# Nanobody variants against a DUF3253 domain protein

An arginine near the end of a helix, lying close to an acidic loop, marked the binding site on the target, a DUF3253 domain-containing protein from Alphaproteobacteria. All structures and effects on binding described here came from computation rather than experiment.

Target: MEEKNEKSLDPIAEIILQTLERKVSVAPAEIARSLGEARRKAAEKPDAWRRFMNPVKQQMLFLAREGKIEIVRKGEVVDPEDFRGVVRMRLKVAD

Starting nanobody: QVQLVESGGGLVQAGGSLRLSCAASGFTFGLGSPRWYRQAPGKEREWVAAIILENGATYYADSVKGRFTISRDNAKNTVYLQMNSLKPEDTAVYYCNVKQDIGIFDGNHYWGQGTQVTVSA

The predicted pose of the binder on its target:
């Protein structure tokens, strides 16, 4: 019988946070494209990476609700529970 | 049904402070996280601050970060906005808002009537 650590993160959430250790901000599409590239072989269509957009957005919203990242649109922090349009992620700055 | 009532607005000189309150009644829980918006004359309504119900995490628009603090009192079913170091550009009607908790991108908003904040130079 194994007990799971409740603090374990989804692999995508870990990739987002690791990326933000190296970059000031990152867009969900950048993460999705990185996931698509990890599949290596070039047999897939050029836009096959787009299937990762929804999972990445879900982890973005999760991390924002957890208080770990801010969601930014056009350089400004947005309401993480009510926003539209193209956004980027960055590590949350303590108030 | 759900009613939100803002209070605490008024006239204050630049550099002053005000504390806004938002009291919720009716179906007061089971809704999404509360937030503050504001609207200056001739401008679009803009988001100001939010507090996440589950863990108390707070988010602020860049224009108010460091000056405004959102908080809540669960016992009173009330959300507050402490506004310090007020500037004339903070002049607006301030609205309390909650959203139905049925999906991140879905749900109707519930709005209060608003409370006027006027900051004189």
């Amino acid at each position: 019988m194994e007990e799971k650590n409740e603090k374990s993160l989804d692999p995508i959430a870990e990739i987002i946070l690791q990326t933000l250790e190296r970059k000031v901000s990152v867009a969900p599409a950048e993460i999705a494209r990185s996931l698509g590239e990890a599949r290596r072989k070039a047999a897939e269509k050029p836009d096959a990476w787009r299937r990762f957009m929804n999972p990445v957005k879900q982890q973005m919203l999760f991390l924002a609700r957890e208080g770990k990242i801010e969601i930014v649109r056009k350089g400004e922090v947005v309401d993480p529970e009510d926003f539209r349009g193209v956004v980027r992620m960055r590590l949350k700055v303590a108030d | 049904q759900v009613q939100l009532v803002e209070s605490g607005g008024g006239l204050v000189q630049a550099g002053g402070s005000l504390r806004l309150s938002c009291a919720a009644s009716g179906f007061t829980f089971g809704l999404g996280s509360p937030r503050w918006y504001r609207q200056a004359p001739g401008k679009e309504r803009e988001w100001v601050a939010a507090i996440i119900l589950e863990n108390g995490a707070t988010y602020y628009a860049d224009s108010v970060k460091g000056r405004f603090t959102i908080s809540r009192d669960n016992a009173k079913n009330t959300v507050y906005l402490q506004m310090n170091s007020l500037k004339p550009e903070d002049t607006a009607v301030y609205y309390c808002n909650v959203k139905q908790d049925i999906g991140i991108f879905d749900g109707n908003h519930y709005w209060g009537q608003g409370t006027q904040v006027t900051v004189s130079a």

Numbering runs sequentially along each chain, not by an antibody scheme. The starting binder met the target's loop residues Asp79, Glu81 and Asp82 with basic and polar side chains, paired its Glu54 with target Arg65, and rested CDR3 on target Leu61. Each variant was built on the running best and compared with it.

1. Carrying Asp101Arg, the complex was predicted to be far more stable than the starting one. The CDR3 aspartate had made no lasting contact, whereas arginine formed a salt bridge with target Glu81 and lay against target Arg65. Pairing with the acidic loop apparently outweighed the nearby like charge. This variant became the running best.

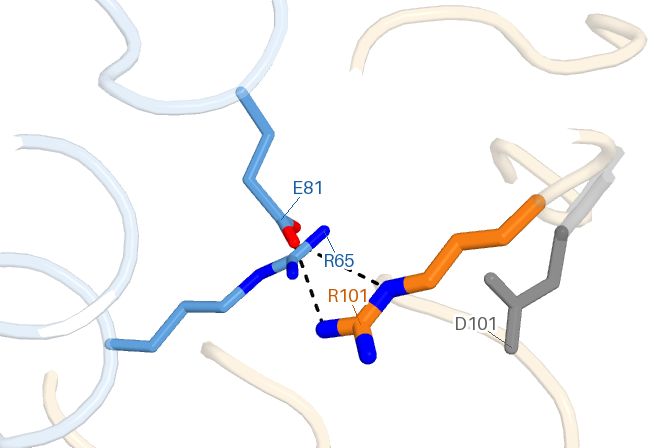
Asp101Arg beside target Arg65 and Glu81, with the old side chain in gray, the new one in orange and target residues in blue. Each close-up shows one of several predicted models, with close polar atoms joined by dashes; the text follows the consensus of the predictions, so the two can differ.

2. Here Tyr59Phe, Lys99His and Arg101Tyr sharply lowered predicted binding, leaving no reliable model of the complex. Binder Tyr59 had hydrogen-bonded to the backbone of target Ala64 and Ile69, and binder Lys99 and Arg101 had engaged target Glu81. Losing the hydroxyl or the positive charges could have been responsible.

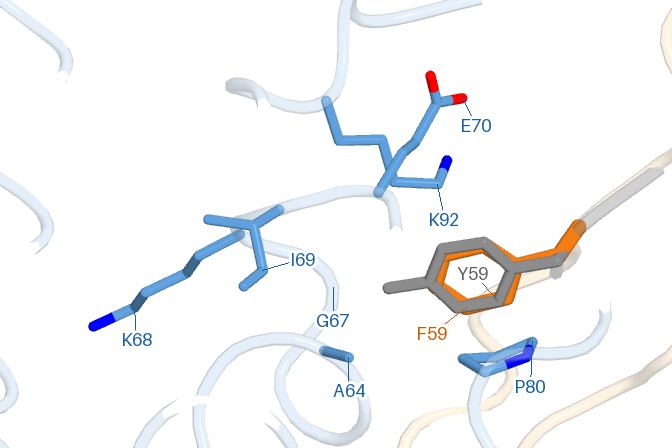
Tyr59Phe with target Ala64, Ile69, Glu70, Pro80 and Lys92.

3. For predicted binding, Ile52Tyr with Ile104Phe was beneficial. In CDR2, Tyr52 kept isoleucine's packing, reached target Pro80 and added hydrogen bonds to target Asp79 and the Glu81 backbone. In CDR3, Phe104 covered target Leu61 as well as Gln58. Either aromatic could have supplied the gain, and both were carried forward.

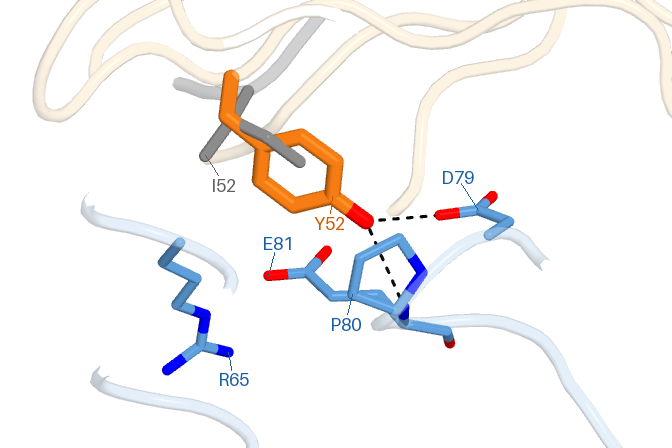
Ile52Tyr with target Arg65, Asp79, Pro80 and Glu81.

4. The variant Ala50Tyr, Tyr59Asp, Arg101Gly and Phe104Asp gave a large loss of predicted affinity and could not be placed with confidence. It removed the salt bridge to target Glu81, turned interface aromatics into acids beside an already acidic site, and added bulk near target Asp79.

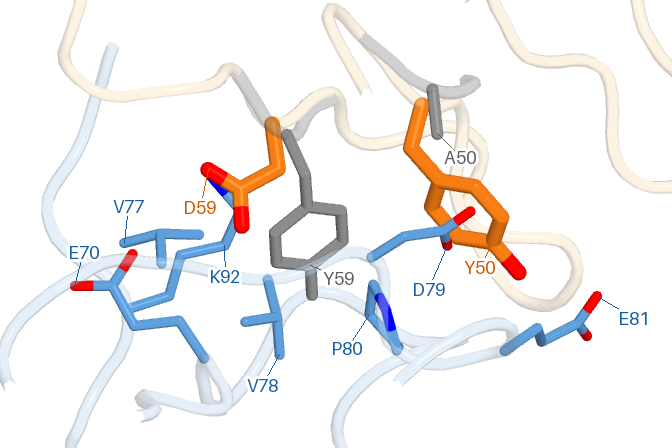
Tyr59Asp and Ala50Tyr laid onto the earlier design's pose, with target Glu70, Asp79, Pro80 and Lys92.

5. With Ser33Thr, Ala50Gly, Phe104Tyr and Phe105Thr, the complex was predicted to be much less stable, and its geometry was uncertain. Binder Ser33 and Ala50 had only grazed the target. Phe105 had covered target Lys57, Gln58 and Leu61, so shrinking it was a plausible cause, though not an isolated one.

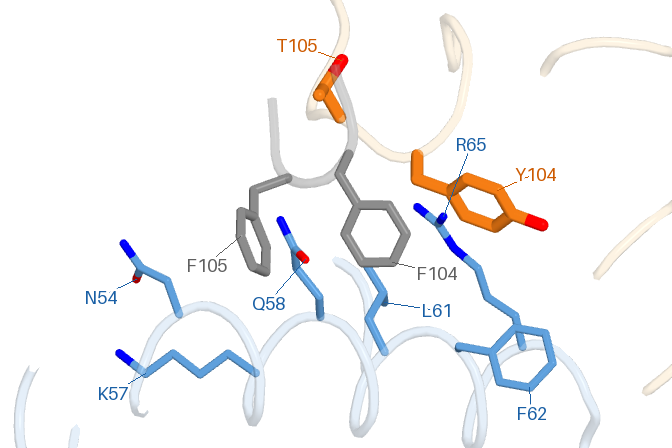
Phe104Tyr and Phe105Thr with target Lys57, Gln58, Leu61 and Arg65.

6. Here Gly32Ala, Glu54Ser and Gln100Leu greatly reduced predicted binding, and no dependable pose emerged. Only binder Glu54 had been in steady contact, against target Arg65 and Glu66. Replacing the glycine might also have strained CDR1, but the contacts did not settle the cause.

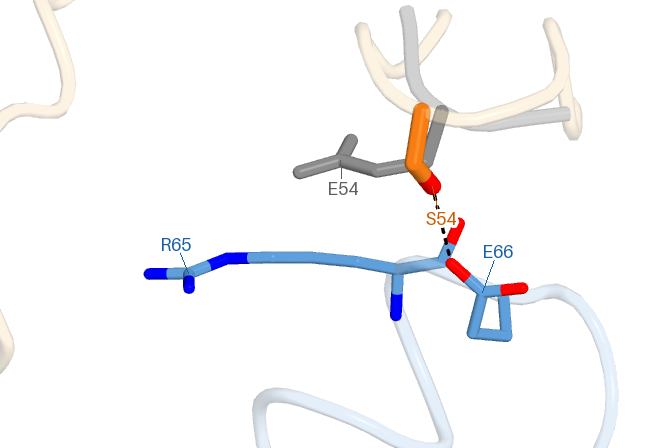
Glu54Ser with target Arg65 and Glu66.

7. Together, Glu54Lys, Thr58Val, Arg101Tyr and Phe104Leu were strongly detrimental to predicted binding. Binder Lys54 lost touch with the target, perhaps repelled by target Arg65. Val58 gave up the hydrogen bond to target Asp95, Tyr101 the salt bridge to target Glu81, and Leu104 the packing on target Leu61.

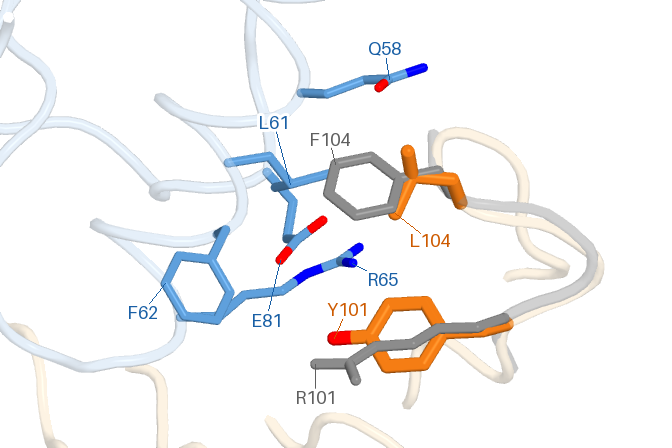
Phe104Leu and Arg101Tyr with target Gln58, Leu61, Arg65 and Glu81.

8. Tyr52Trp alone produced a large drop in predicted affinity. Tryptophan kept the packing and reached target Ala64, but lacked tyrosine's hydrogen bonds to the acidic loop. The position therefore seemed to reward a well-placed hydroxyl over a larger ring.

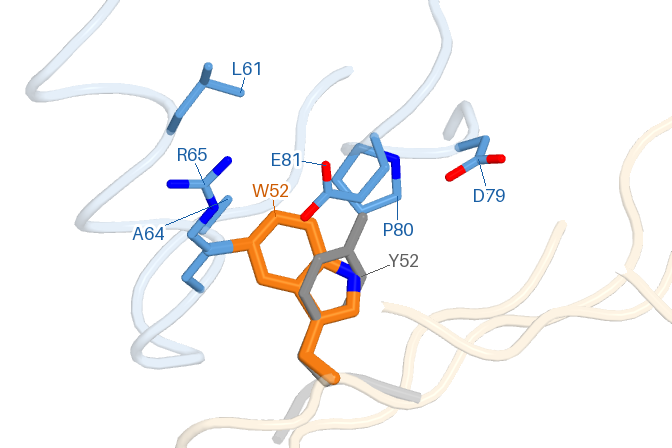
Tyr52Trp with target Ala64, Arg65, Asp79, Pro80 and Glu81.

9. Carrying Glu54Asp and Asn55Thr, the modelled complex appeared less stable than the running best. In CDR2, the shorter Asp54 lost contact, and Thr55 traded asparagine's hydrogen bonds with target Glu66 for one to the target Arg65 backbone. Binder Arg35 and Arg101 also lost their salt bridges to target Glu81, which may have contributed.

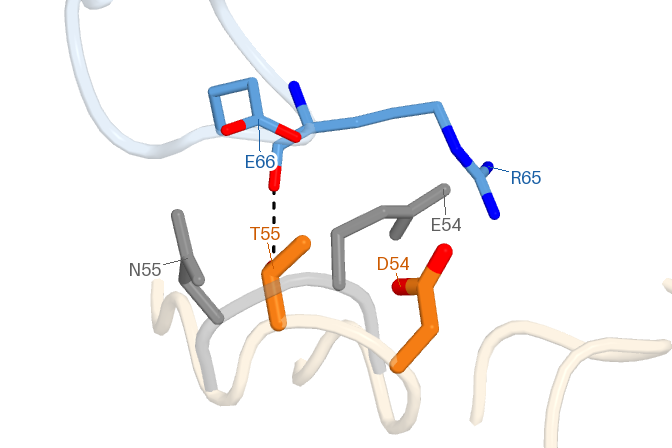
Asn55Thr and Glu54Asp with target Arg65 and Glu66.

10. Here Ser33Lys and Arg35Tyr cut predicted binding steeply, with no trustworthy placement. Arg35 in CDR1 had formed salt bridges with target Asp79 and Glu81. Tyrosine could not supply that charge, and a lysine nearby apparently did not compensate.

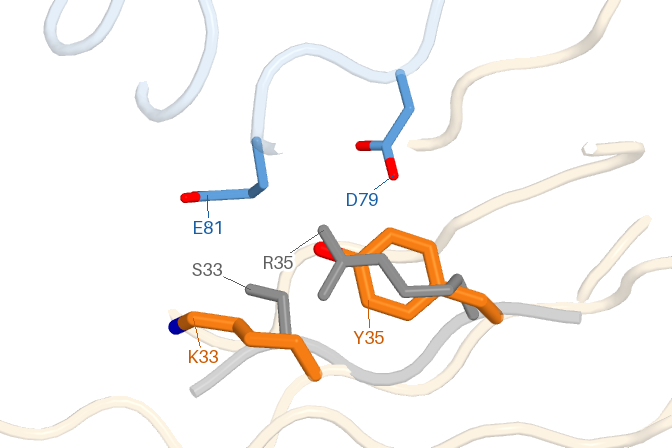
Arg35Tyr and Ser33Lys with target Asp79 and Glu81.

11. The set Arg35Lys, Tyr52Lys, Glu54Asp and Tyr59Asp was highly detrimental to predicted binding and left the pose unresolved. Position 35 stayed positive, but the CDR2 tyrosines that had packed on target Pro80 and hydrogen-bonded to the target's backbone were gone. Charged side chains were probably poor substitutes for them.

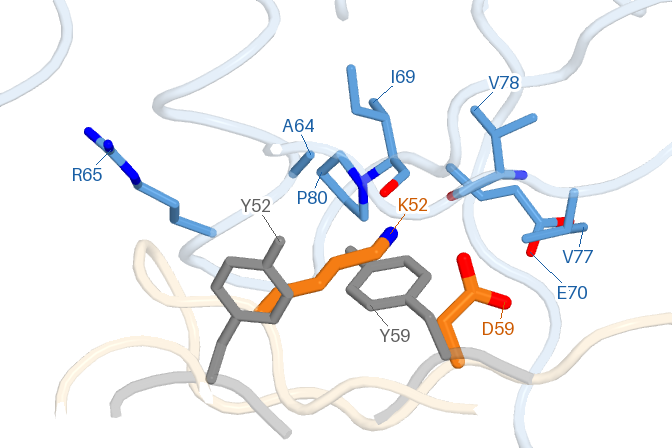
Tyr59Asp and Tyr52Lys laid onto the earlier design's pose, with target Ala64, Arg65, Glu70 and Pro80.

12. The variant Pro34Met, Glu54Asp and Asn55Thr gained predicted affinity. Binder Asp54 now formed a salt bridge with target Arg65, and Thr55 packed on that arginine and bonded to its backbone. Binder Tyr52 shifted its hydrogen bonding to the target Glu81 side chain. Only Pro34Met distinguished this from variant 9, yet Met34 made no steady contact, so it may have acted by reshaping CDR1. All three mutations were kept.

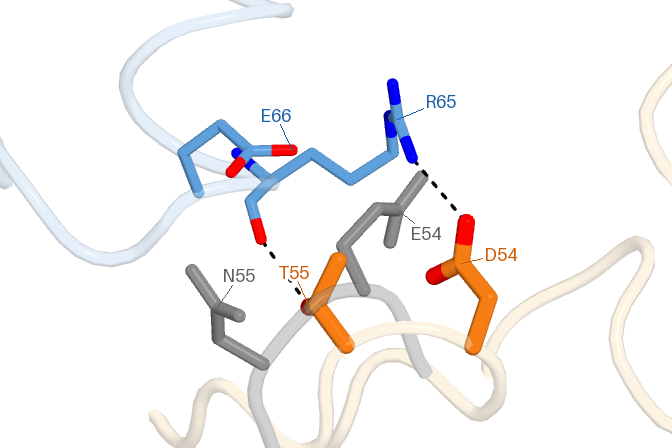
Asn55Thr and Glu54Asp near target Arg65 and Glu66.

13. With Ser33Lys, Tyr52Trp, Tyr59Gln and Phe104Tyr, the complex was predicted to be far less stable and had no credible pose. Tyr52Trp had already been costly alone. Glutamine at 59 also removed the ring that had lain against target Ala64, Glu70, Pro80 and Lys92.

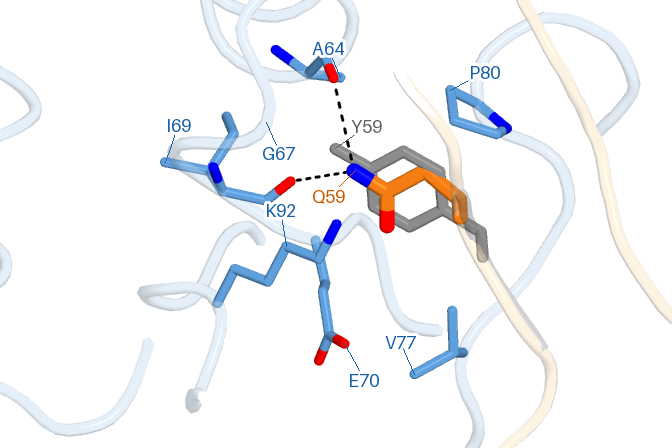
Tyr59Gln with target Ala64, Ile69, Glu70, Pro80 and Lys92.

14. Here Leu53Ile and Gln100Ile kept predicted binding about steady. Neither position, in CDR2 and CDR3 respectively, held a lasting target contact before or after, although binder Phe105 newly reached target Asn54. The running best was unchanged.

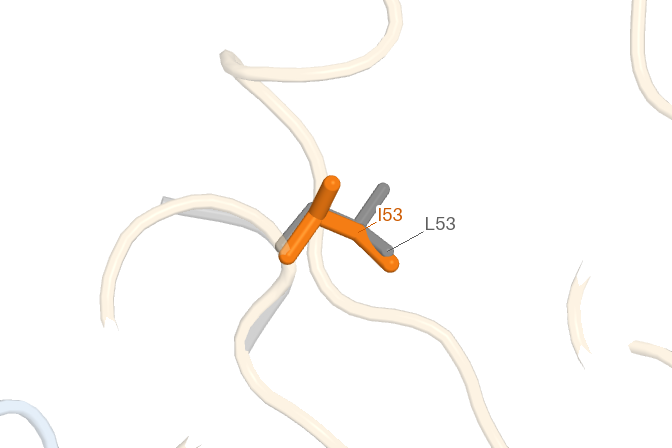
Leu53Ile, with no target residue close enough to be drawn.

15. For predicted binding, Tyr52Arg with Phe104Tyr was very unfavorable, and the binder's position became uncertain. Arginine might have suited target Glu81, but it replaced a ring that also packed on target Arg65, where a positive charge could be repelled. The added hydroxyl at 104, by target Gln58, was never tested alone.

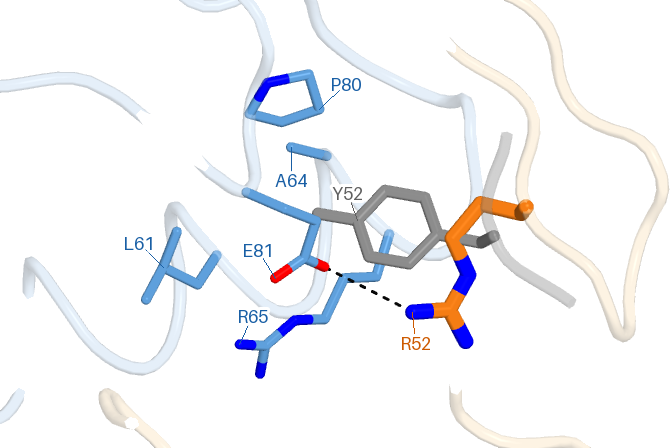
Tyr52Arg with target Ala64, Arg65, Pro80 and Glu81.

16. The variant Leu31Ser, Leu53Ile, Ala57Val and Gln100Ile showed a gain in predicted affinity. Position 31 in CDR1, previously out of contact, hydrogen-bonded through its backbone to target Arg65. Val57 in CDR2 packed on target Arg65, Glu66 and Gly67, which alanine had only brushed. Since the isoleucines were neutral in variant 14, Ser31, Val57 or both probably accounted for the gain. All four were carried forward.

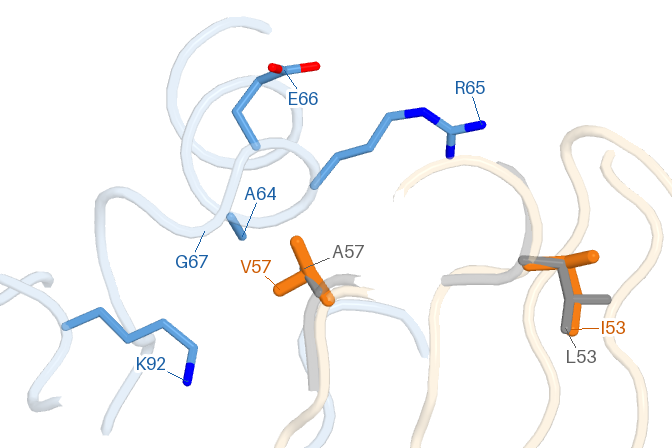
Ala57Val and Leu53Ile with target Arg65, Glu66 and Gly67.

17. Carrying Arg35Gln, Ala50Pro and Arg101Asn, the modelled complex appeared far less stable than the running best. The neutral amides gave up the salt bridges to target Asp79 and Glu81, and Pro50 made no steady contact. Binder Asp54 also lost its pairing with target Arg65. The result again suggested that the acidic loop needed positive partners.

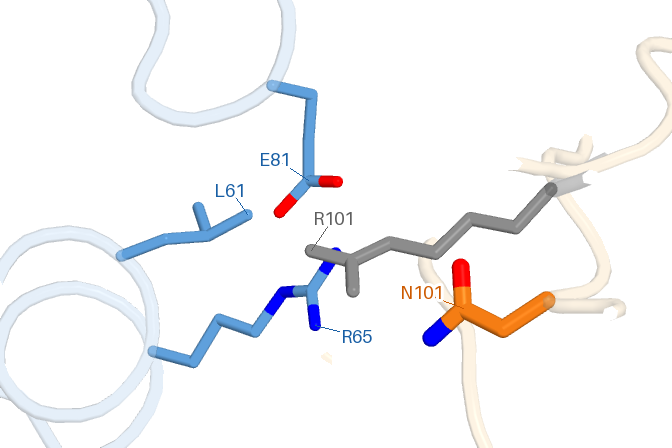
Arg101Asn with target Leu61, Arg65 and Glu81.

Variant 16 was the best design overall, with a confidently modelled interface and far stronger predicted binding than the starting nanobody.

Final sequence: QVQLVESGGGLVQAGGSLRLSCAASGFTFGSGSMRWYRQAPGKEREWVAAIYIDTGVTYYADSVKGRFTISRDNAKNTVYLQMNSLKPEDTAVYYCNVKIRIGFFDGNHYWGQGTQVTVSA

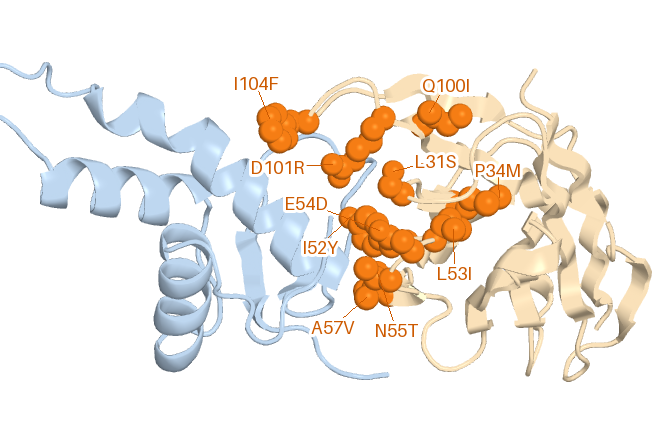
The whole final complex, with the target in pale blue, the binder in pale orange and side chains that differ from the start as orange spheres.

The predictions favored positive charge facing the target's acidic loop, with binder Arg35 on target Asp79 and binder Lys99 and Arg101 on target Glu81. They favored tyrosines at binder positions 52 and 59, combining ring packing with hydrogen bonds, and phenylalanines at 104 and 105 against the helix bearing target Gln58 and Leu61. Around target Arg65, the preferred binder residues were an acid at 54 and compact side chains at 31, 55 and 57, with Asp54 and Thr55 helping only alongside Met34. The changes to avoid were removing the basic residues, enlarging Tyr52 to tryptophan, shrinking the aromatics, and putting positive charge at 52 or 54, although most of these were tested only in combination.